# A nanobody on the helices of CsbD: reading an interface one mutation at a time

The surface covered here belongs to the General stress protein CsbD from Emticicia. It is made of helices joined by loops, and it is chemically mixed: an acidic pair next to a loop phenylalanine, a long helix face carrying acids, an arginine and a leucine, and a small polar loop beyond it. The binder is a nanobody, which meets this surface with its CDR loops and part of its framework. All structures and outcomes below come from a prediction model, not from measurement, and real binding may differ.

Target sequence: MNREQLKEEWKVQKSKLLKKFSVLTEDDLFFREGHKDEMLERLQLILGKNKEELIMVFDAINQKQAKA

Starting nanobody sequence: QVQLVESGGGLVQAGDSLRLSCAASGRTLGLRAMGWFRQAPGKERERVASITLLGGPPDYADSVKGRFTISRDNAKRTLYLQMNTLKPEDTAVYYCAAAPRRRLFYWGQGTQVTVSS

Computed backbone of the complex, before any changes:
């Protein structure tokens, strides 16, 4: 999967996350290249979830995208 | 910009208590959440406790529930972590973290907590 495809997949994931968690804003999901881990740690603070719980959330969202 | 400075770490015995402090300075009005992470040798950094600055109850990792209490003193802009009934498994560098409204995530330099049996 190339870089443009990964960016488009992330756009779809962001939209679903924003719908699922009304407390989140687009800025909460922003990260620079190489700083995704900081975004994930921010989500852990805001959502009160451990890393494992976030992975489960992302997996659930990805499964829905794959079936579309 | 926000600066975070932790203090209160040290060497204690199992069963002891410690209170960590995190002094926040700078443009702290833009912060939405704060919390504590820890990193033990050879392990990934993990969230310990968090609080939103808009209210609501604190949240804790399962491994520290009932033993640790996060709190904040608004007047001093200081975040606390009260750690009771410490276990050797709590040994780690503890980091204060702050999440602003935009883009950046702030870390302190960390404070070492060592719990001997």
């Amino acid at each position: 999967m190339n870089r443009e495809q990964l960016k488009e997949e992330w756009k779809v994931q962001k939209s679903k996350l924003l719908k699922k968690f009304s407390v989140l804003t687009e800025d909460d999901l922003f990260f620079r290249e190489g700083h995704k881990d900081e975004m994930l740690e921010r989500l852990q603070l805001i959502l009160g979830k451990n890393k494992e719980e976030l992975i489960m959330v992302f997996d659930a969202i990805n499964q829905k995208q794959a079936k579309a | 910009q926000v600066q975070l400075v932790e203090s209160g770490g040290g060497l204690v015995q199992a069963g002891d208590s410690l209170r960590l402090s995190c002094a926040a300075s700078g443009r702290t009005l833009g912060l939405r959440a704060m919390g504590w992470f820890r990193q033990a040798p050879g392990k990934e950094r993990e969230r310990v406790a968090s609080i939103t600055l808009l209210g609501g109850p604190p949240d804790y990792a399962d491994s520290v529930k009932g033993r640790f209490t996060i709190s904040r003193d608004n007047a001093k802009r200081t975040l606390y972590l009260q750690m009771n009934t410490l276990k050797p498994e709590d040994t780690a560098v503890y980091y204060c973290a702050a999440a602003p409204r935009r883009r950046l995530f702030y870390w302190g330099q960390g404070t070492q907590v060592t719990v001997s049996s």

Residues are numbered sequentially along each chain, not by an antibody scheme.

In the starting design, the binder's R32 (CDR1) paired with the target's acidic D28 and its side chain hydrogen-bonded to the backbone of V23. A33 (CDR1) and S50 (CDR2) sat against the target's L45. In CDR3, R102 formed a salt bridge with D27, R103 lay on F30, and F105 covered E41, R42 and L45. The framework added F37 and W107 near E41, R45 in a salt bridge with E41, E44 in one with K51, and R47 over the loop at G48 to N50. This design was the first reference.

## CDR1 and CDR3 across the two helices

The first candidate carried R32W/A33Q/R103D/F105W. By the model it was much less likely to bind than the reference, which stayed in place. The prediction did not settle on a placement for the binder, so there are no new contacts to read. One plausible cost is the loss of positive charge at 32, opposite the target's D28, though four mutations together cannot be separated.

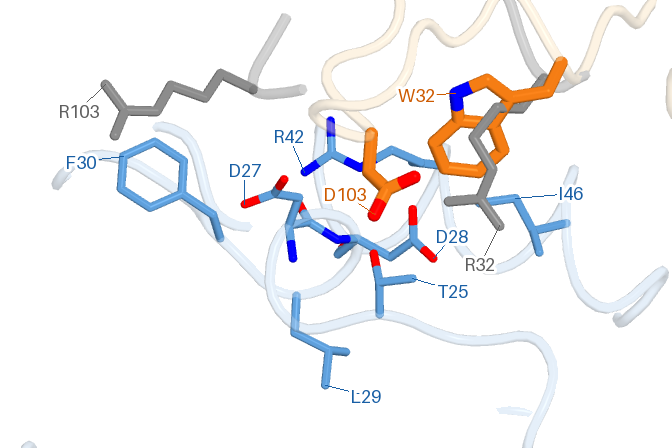
R32W and R103D (orange) over the old side chains (gray), with target residues including D27, D28 and F30 in blue. In every panel, a dashed line is a polar contact in that particular model; the description keeps to bonds found in a majority of the models.

The next candidate changed one residue, F105I, and the model saw no real difference in binding. The reference was kept. I105 still lay against the target's E41 and R42 but no longer reached L45. Isoleucine is smaller than phenylalanine but also hydrophobic, which may be why so little changed.

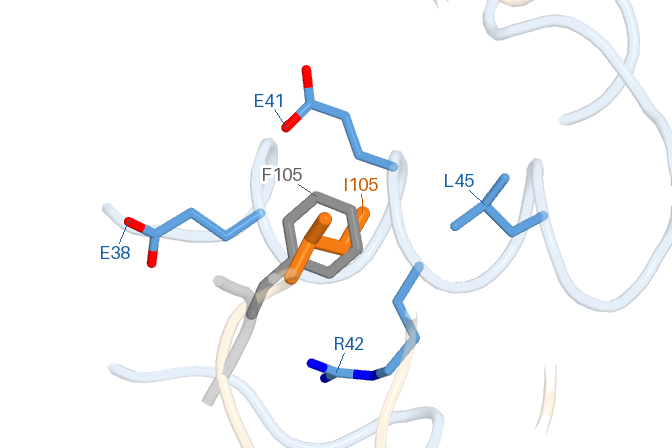
F105I beside the target's E38, E41, R42 and L45.

R32K came next, and it too was predicted to bind about as well as the reference, which did not change. K32 kept the salt bridge with the target's D28 and the side-chain hydrogen bond to the backbone of V23, and added contact with I46. The likely reason for the tie is that lysine preserves the positive charge.

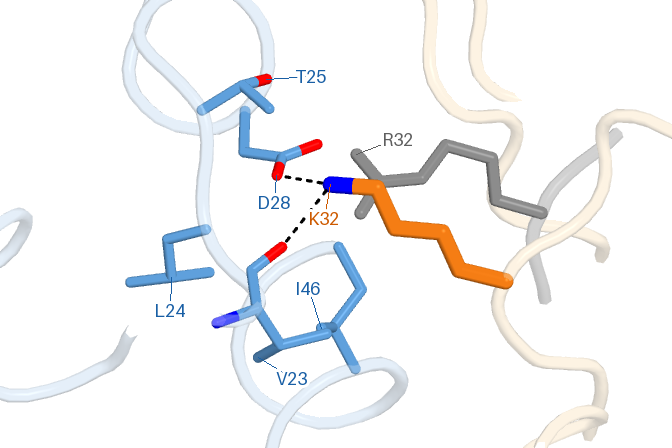
R32K near the target's V23, D28 and I46.

F105K was predicted to destabilize the complex, so the reference held. The model gave no trustworthy placement, leaving only the old contacts for guidance: F105 had rested on E41, R42 and L45. A charged side chain is probably a poor substitute for a hydrophobic one beside L45.

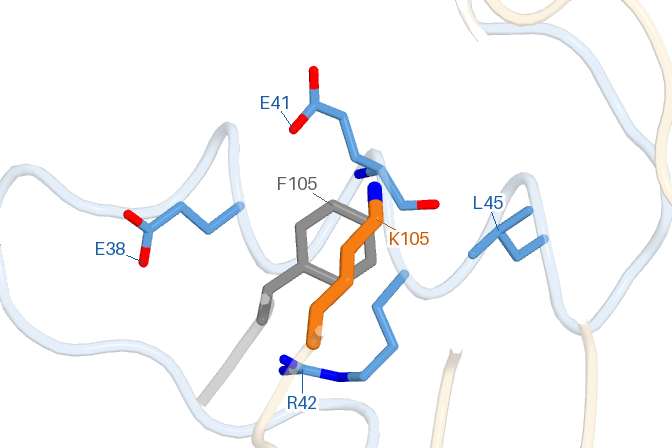
F105K beside the target's E38, E41, R42 and L45.

## CDR2 joins CDR1 and CDR3

The candidate R32K/T52R/R101K/L104D was more likely to bind, by the model, and became the new reference. K32 made the same contacts as when tried alone. In CDR2, T52 had only grazed the target's I46, whereas the side chain of R52 hydrogen-bonded to its backbone. D104 gained a hydrogen bond from its own backbone to R42, while K101 stayed at the edge of the acidic patch. Nearby, R45 lost its salt bridge with E41. The longer, polar side chain at 52 may have helped, but the mutations were not separated; R32K alone had made no real difference.

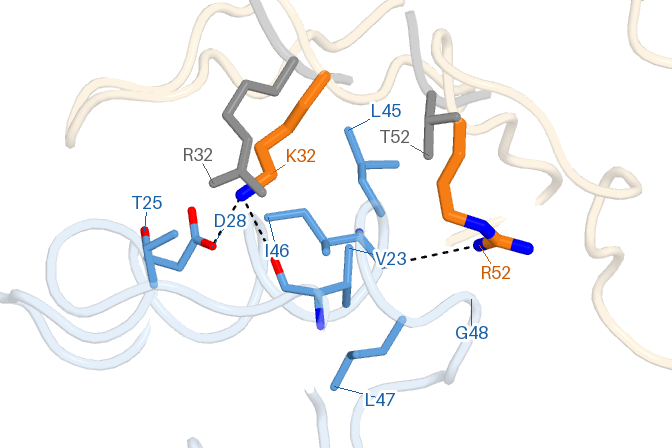
R32K and T52R near the target's V23, D28 and I46.

F105I was then tried again, now on this new reference. This time it was predicted to stabilize the complex, and it was carried forward. I105 touched the same target residues as F105 had: E41, R42 and L45. Around it, R45 recovered its salt bridge with E41 and A99 moved against R42, although K32 now sat close to R42, a like charge. The smaller hydrophobic side chain may have let its neighbors settle better, and its different result from before suggests that the surroundings matter.

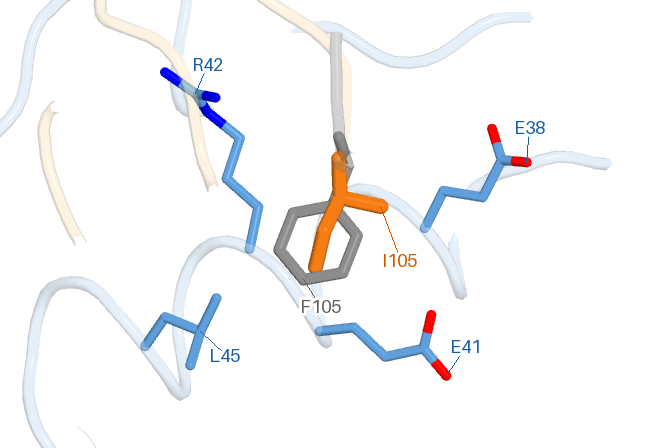
F105I, on the updated design, beside the target's E38, E41, R42 and L45.

Next came G55D/P100S, also more likely to bind than the reference, and it replaced it. The contacts do not clearly say why. Residue 55 had no lasting contact with the target before or after. P100 gave up a backbone hydrogen bond to R42, and S100 merely brushed D28; R102 and D104 lost their backbone hydrogen bonds to R42 as well. In exchange, K32 pressed on D28 and moved away from R42, R52 reached V23, and A99 met I46. Neither mutation can be credited alone.

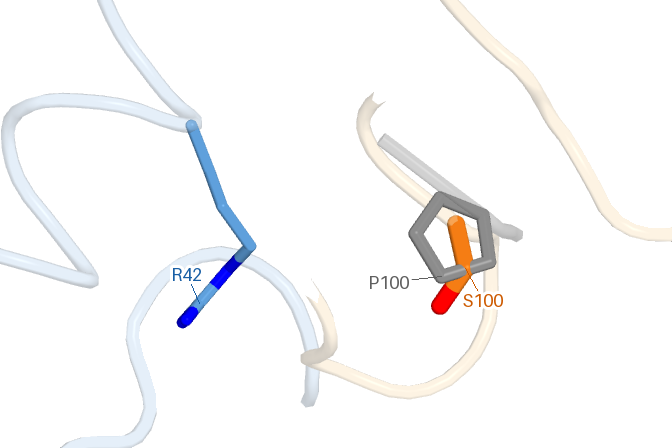
P100S beside the target's R42.

## The small residues of CDR1 and the arginine of CDR3

A33Y, a single mutation, was predicted to destabilize the complex strongly, and the reference stayed. Y33 still touched the target's L45 and I46, just as A33 had. The damage appeared next door, where K32 lost its hydrogen bond to V23 and its contacts with D28, salt bridge included. Tyrosine's bulk probably pushed this part of CDR1 out of position.

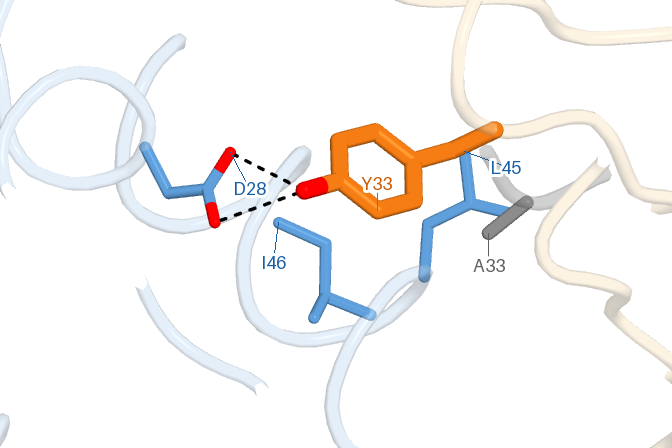
A33Y near the target's D28, L45 and I46.

With R103P, the candidate was less likely to bind, by the model, and was not adopted. In the reference, R103 lay on D27 and F30, formed a salt bridge with D27, and hydrogen-bonded to R42 through its backbone. P103 kept only the contact with F30. S100, R102 and D104 gained backbone hydrogen bonds to R42, but K32 lost its packing on D28 and I46. The loss of a positive charge facing D27, with no other salt bridge replacing it, is a reasonable explanation.

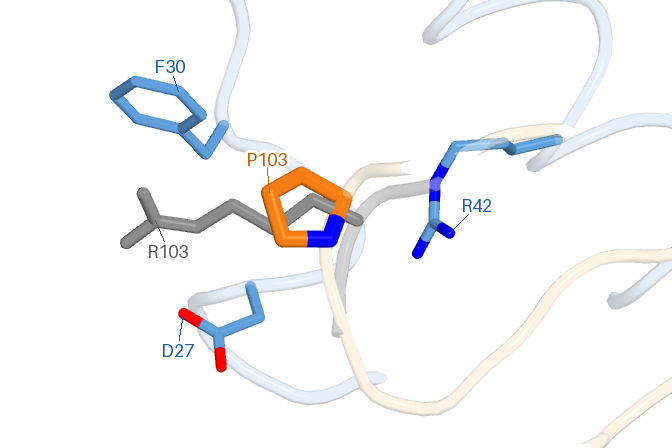
R103P near the target's D27, F30 and R42.

A33G/G35S/S50F/S100L was far less likely to bind, by the model, and the reference was unchanged. No reliable placement emerged. In the reference, A33 and S50 both sat against the target's L45, with G35 just within reach of it and S100 at the margin near D28. A large phenylalanine at 50 may not fit in that close space, but the other three mutations could share the blame.

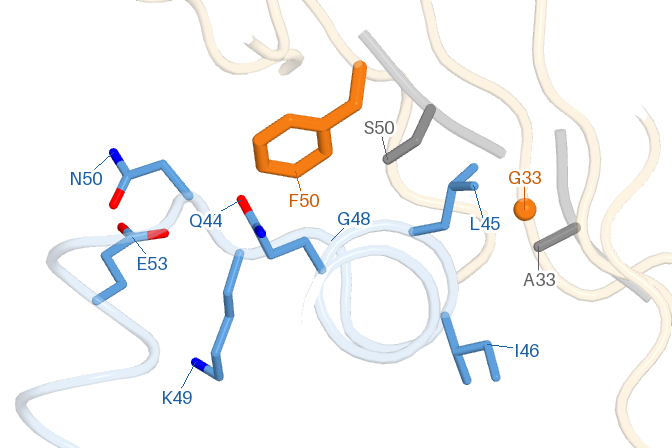
A33G and S50F near the target's L45, I46 and G48.

## Charge and size across all three CDRs

The candidate K32T/S50A/S100A/K101E was also predicted to be much weaker, and it was set aside. Its placement was too uncertain to read. Threonine cannot supply the charge that K32 used with the target's D28, which is a likely part of the problem, but the effect of each mutation remains unknown.

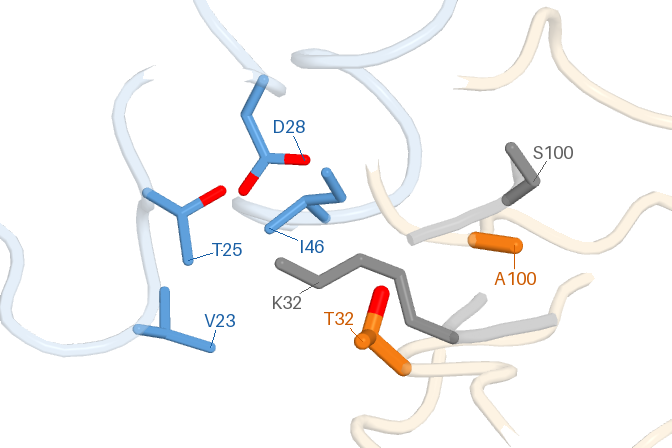
K32T and S100A near the target's V23, T25, D28 and I46.

K32W/D59Q was predicted to destabilize the complex strongly, so the reference stood. W32 kept its contact with the target's I46 but lost the salt bridge with D28 and the hydrogen bond to V23. Q59 stayed on G48, as D59 had, and A99 lost I46. The missing charge at 32 is the more visible change, though the pair was not tested separately.

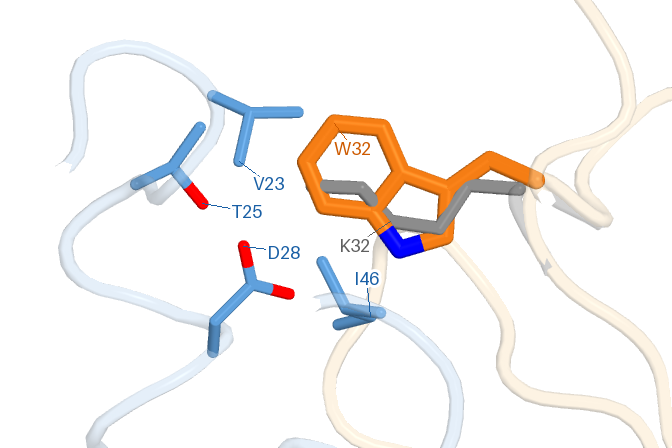
K32W near the target's V23, T25, D28 and I46.

S50D/K101G/R103K/D104N left the complex much less likely to form, by the model, and was dropped. D50 still packed on the target's L45, and G101 and N104 remained marginal. K103 kept its contacts with D27 and F30 and its backbone hydrogen bond to R42, but not the salt bridge. R52 lost its contacts with V23 and the backbone of I46, and R47 lost a hydrogen bond to G48. Placing a charged aspartate against L45 may have hurt, but four mutations changed at once.

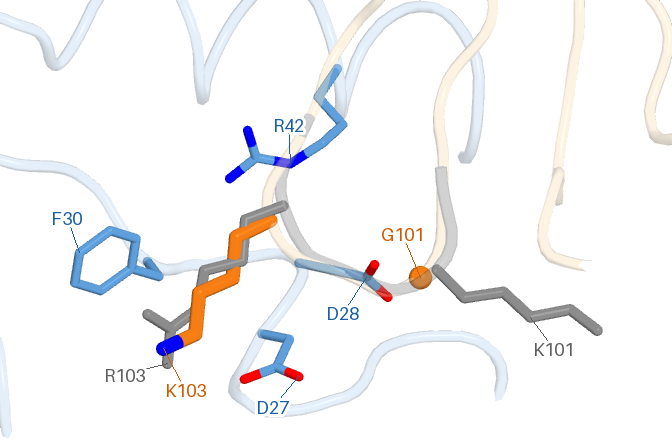
K101G and R103K near the target's D27, D28, F30 and R42.

R103Y was, by the model, about as likely to bind as the reference, and it was not carried forward. Y103 still packed on the target's F30 and kept its backbone hydrogen bond to R42, but gave up D27. The binder's R102 took over the salt bridge with D27, and I105 gained contact with E38. That replacement charge may explain why tyrosine was tolerated here.

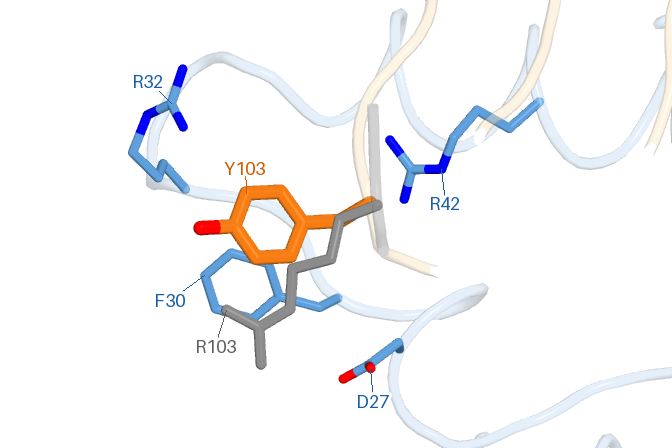
R103Y near the target's D27, F30, R32 and R42.

## The tight floor beneath L45 and the edge of CDR3

G35D/A98V was predicted to be far less stable than the reference, which was retained. The binder had no dependable placement. G35 and A98 had each come only lightly near the target's L45, and both replacements are larger. Added bulk in this region is a plausible cause, though the two mutations were made together.

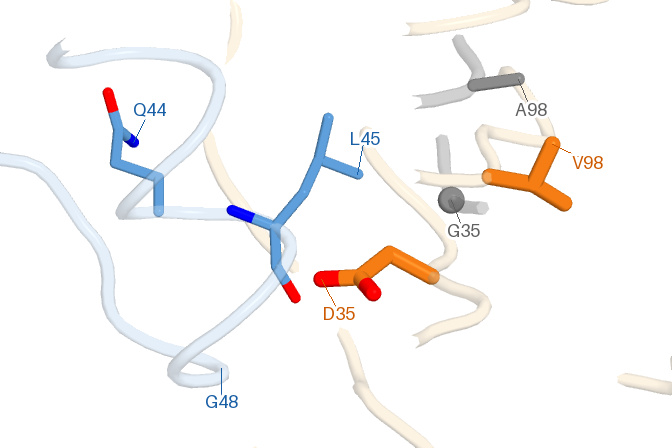
G35D and A98V near the target's Q44, L45 and G48.

S50Q/D59I/K101A/I105G was much less likely to bind, by the model, and the reference remained. Q50 even gained a side-chain hydrogen bond to the backbone of the target's L45, and I59 still lay on G48. At 105, however, glycine lost the packing on E41 and barely met R42, while K32 and A33 lost contacts with D28 and I46. Removing the hydrophobic side chain at 105 probably cost something, but its share is unknown.

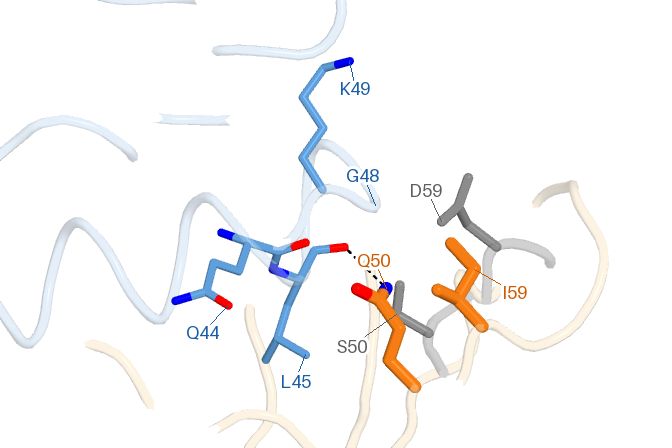
S50Q and D59I near the target's Q44, L45, G48 and K49.

K32Y/R103L/D104Y/I105V was likewise predicted to destabilize the complex strongly, and was not adopted. Y32 hydrogen-bonded to the target's D28 and packed on it and I46, but the salt bridge and the bond to V23 were gone. L103 kept only its backbone hydrogen bond to R42, with R102 taking up the salt bridge to D27. Y104 reached E38, and V105 covered E41, R42 and L45. The lost charge at 32 may matter most, though the combination does not prove it.

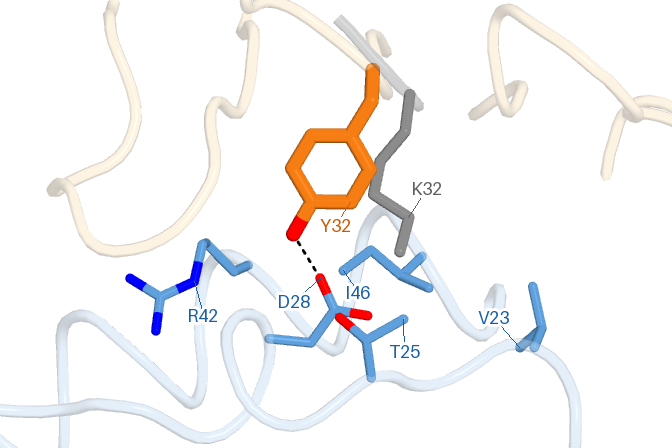
K32Y near the target's V23, T25, D28, R42 and I46.

G35D/D59G/D104Q/I105V fared no better: the model made it far less likely to bind, and the reference stayed. D35 now pressed on the target's L45, while A33 lost both L45 and I46. G59 no longer held G48, and Q104 made no lasting contact. V105 packed well, and R47 gained a salt bridge with E53. A charged side chain at 35, against L45, is a plausible source of trouble, but not an isolated one.

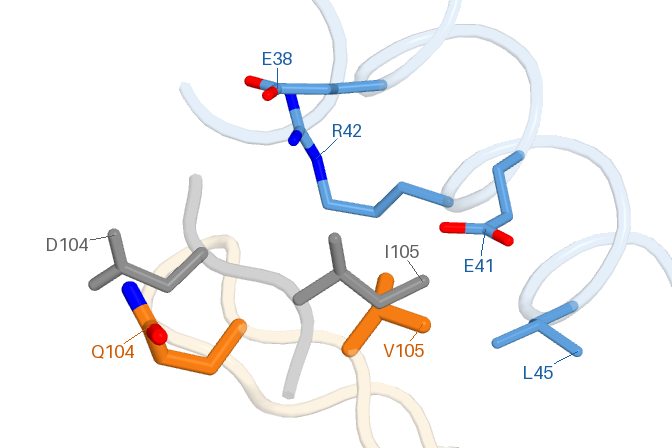
D104Q and I105V near the target's E38, E41, R42 and L45.

G35W, made alone, was predicted to destabilize the complex strongly and was rejected. No confident arrangement could be read. Since G35 sat close to the target's L45 with no side chain of its own, the great size of tryptophan is the likeliest problem.

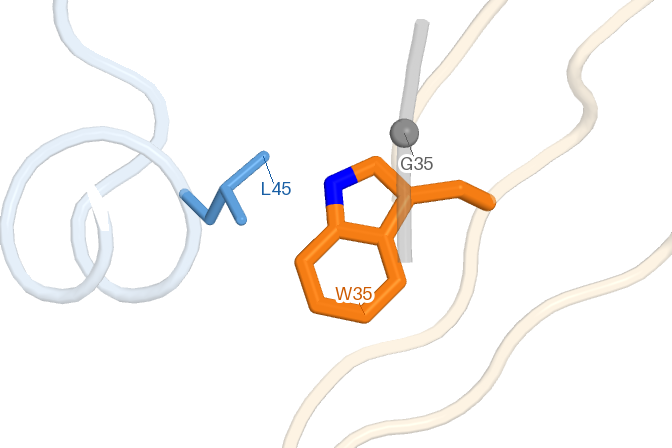
G35W near the target's L45.

## The best design and what this target wants

The best design was the reference set by G55D/P100S. It differs from the start by R32K, T52R, G55D, P100S, R101K, L104D and F105I, and is predicted to be far more likely to bind than the starting nanobody.

Final nanobody sequence: QVQLVESGGGLVQAGDSLRLSCAASGRTLGLKAMGWFRQAPGKERERVASIRLLDGPPDYADSVKGRFTISRDNAKRTLYLQMNTLKPEDTAVYYCAAASKRRDIYWGQGTQVTVSS

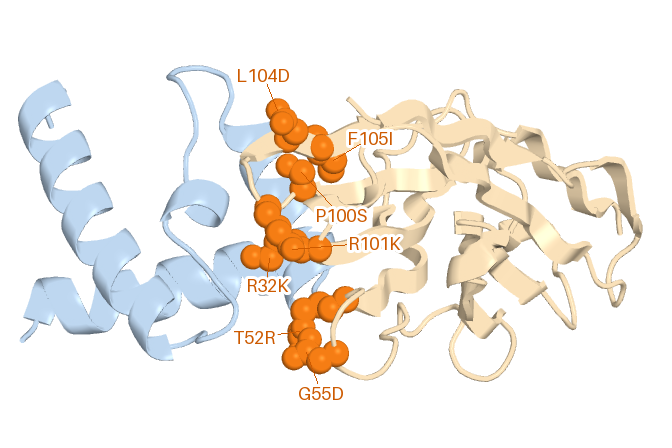
The whole final complex, with the target in pale blue, the binder in pale orange, and the side chains that differ from the start as orange spheres.

The predictions favor a positive charge at 32, facing the target's D28. Arginine and lysine were equivalent there when compared alone; tryptophan, threonine and tyrosine appeared only in failing combinations, so the case against them is suggestive. Near L45, they favor small residues. Tyrosine at 33 and tryptophan at 35 each did serious harm alone, and serine at 50 is the safest choice, although its replacements were never tested singly.

At 105 the predictions favor a hydrophobic side chain, with isoleucine best in the later design and lysine a poor choice. At 103, arginine can serve both D27 and F30; tyrosine was tolerated, proline was not. Arginine at 52 is attractive for its reach to I46 and V23, but its benefit was never isolated. The framework residues F37, R45, R47 and W107 also line the interface, and since none was mutated, keeping them is prudent rather than proven. Above all, avoid bulk near L45, and be wary of removing the positive charges that face the acidic D27 and D28.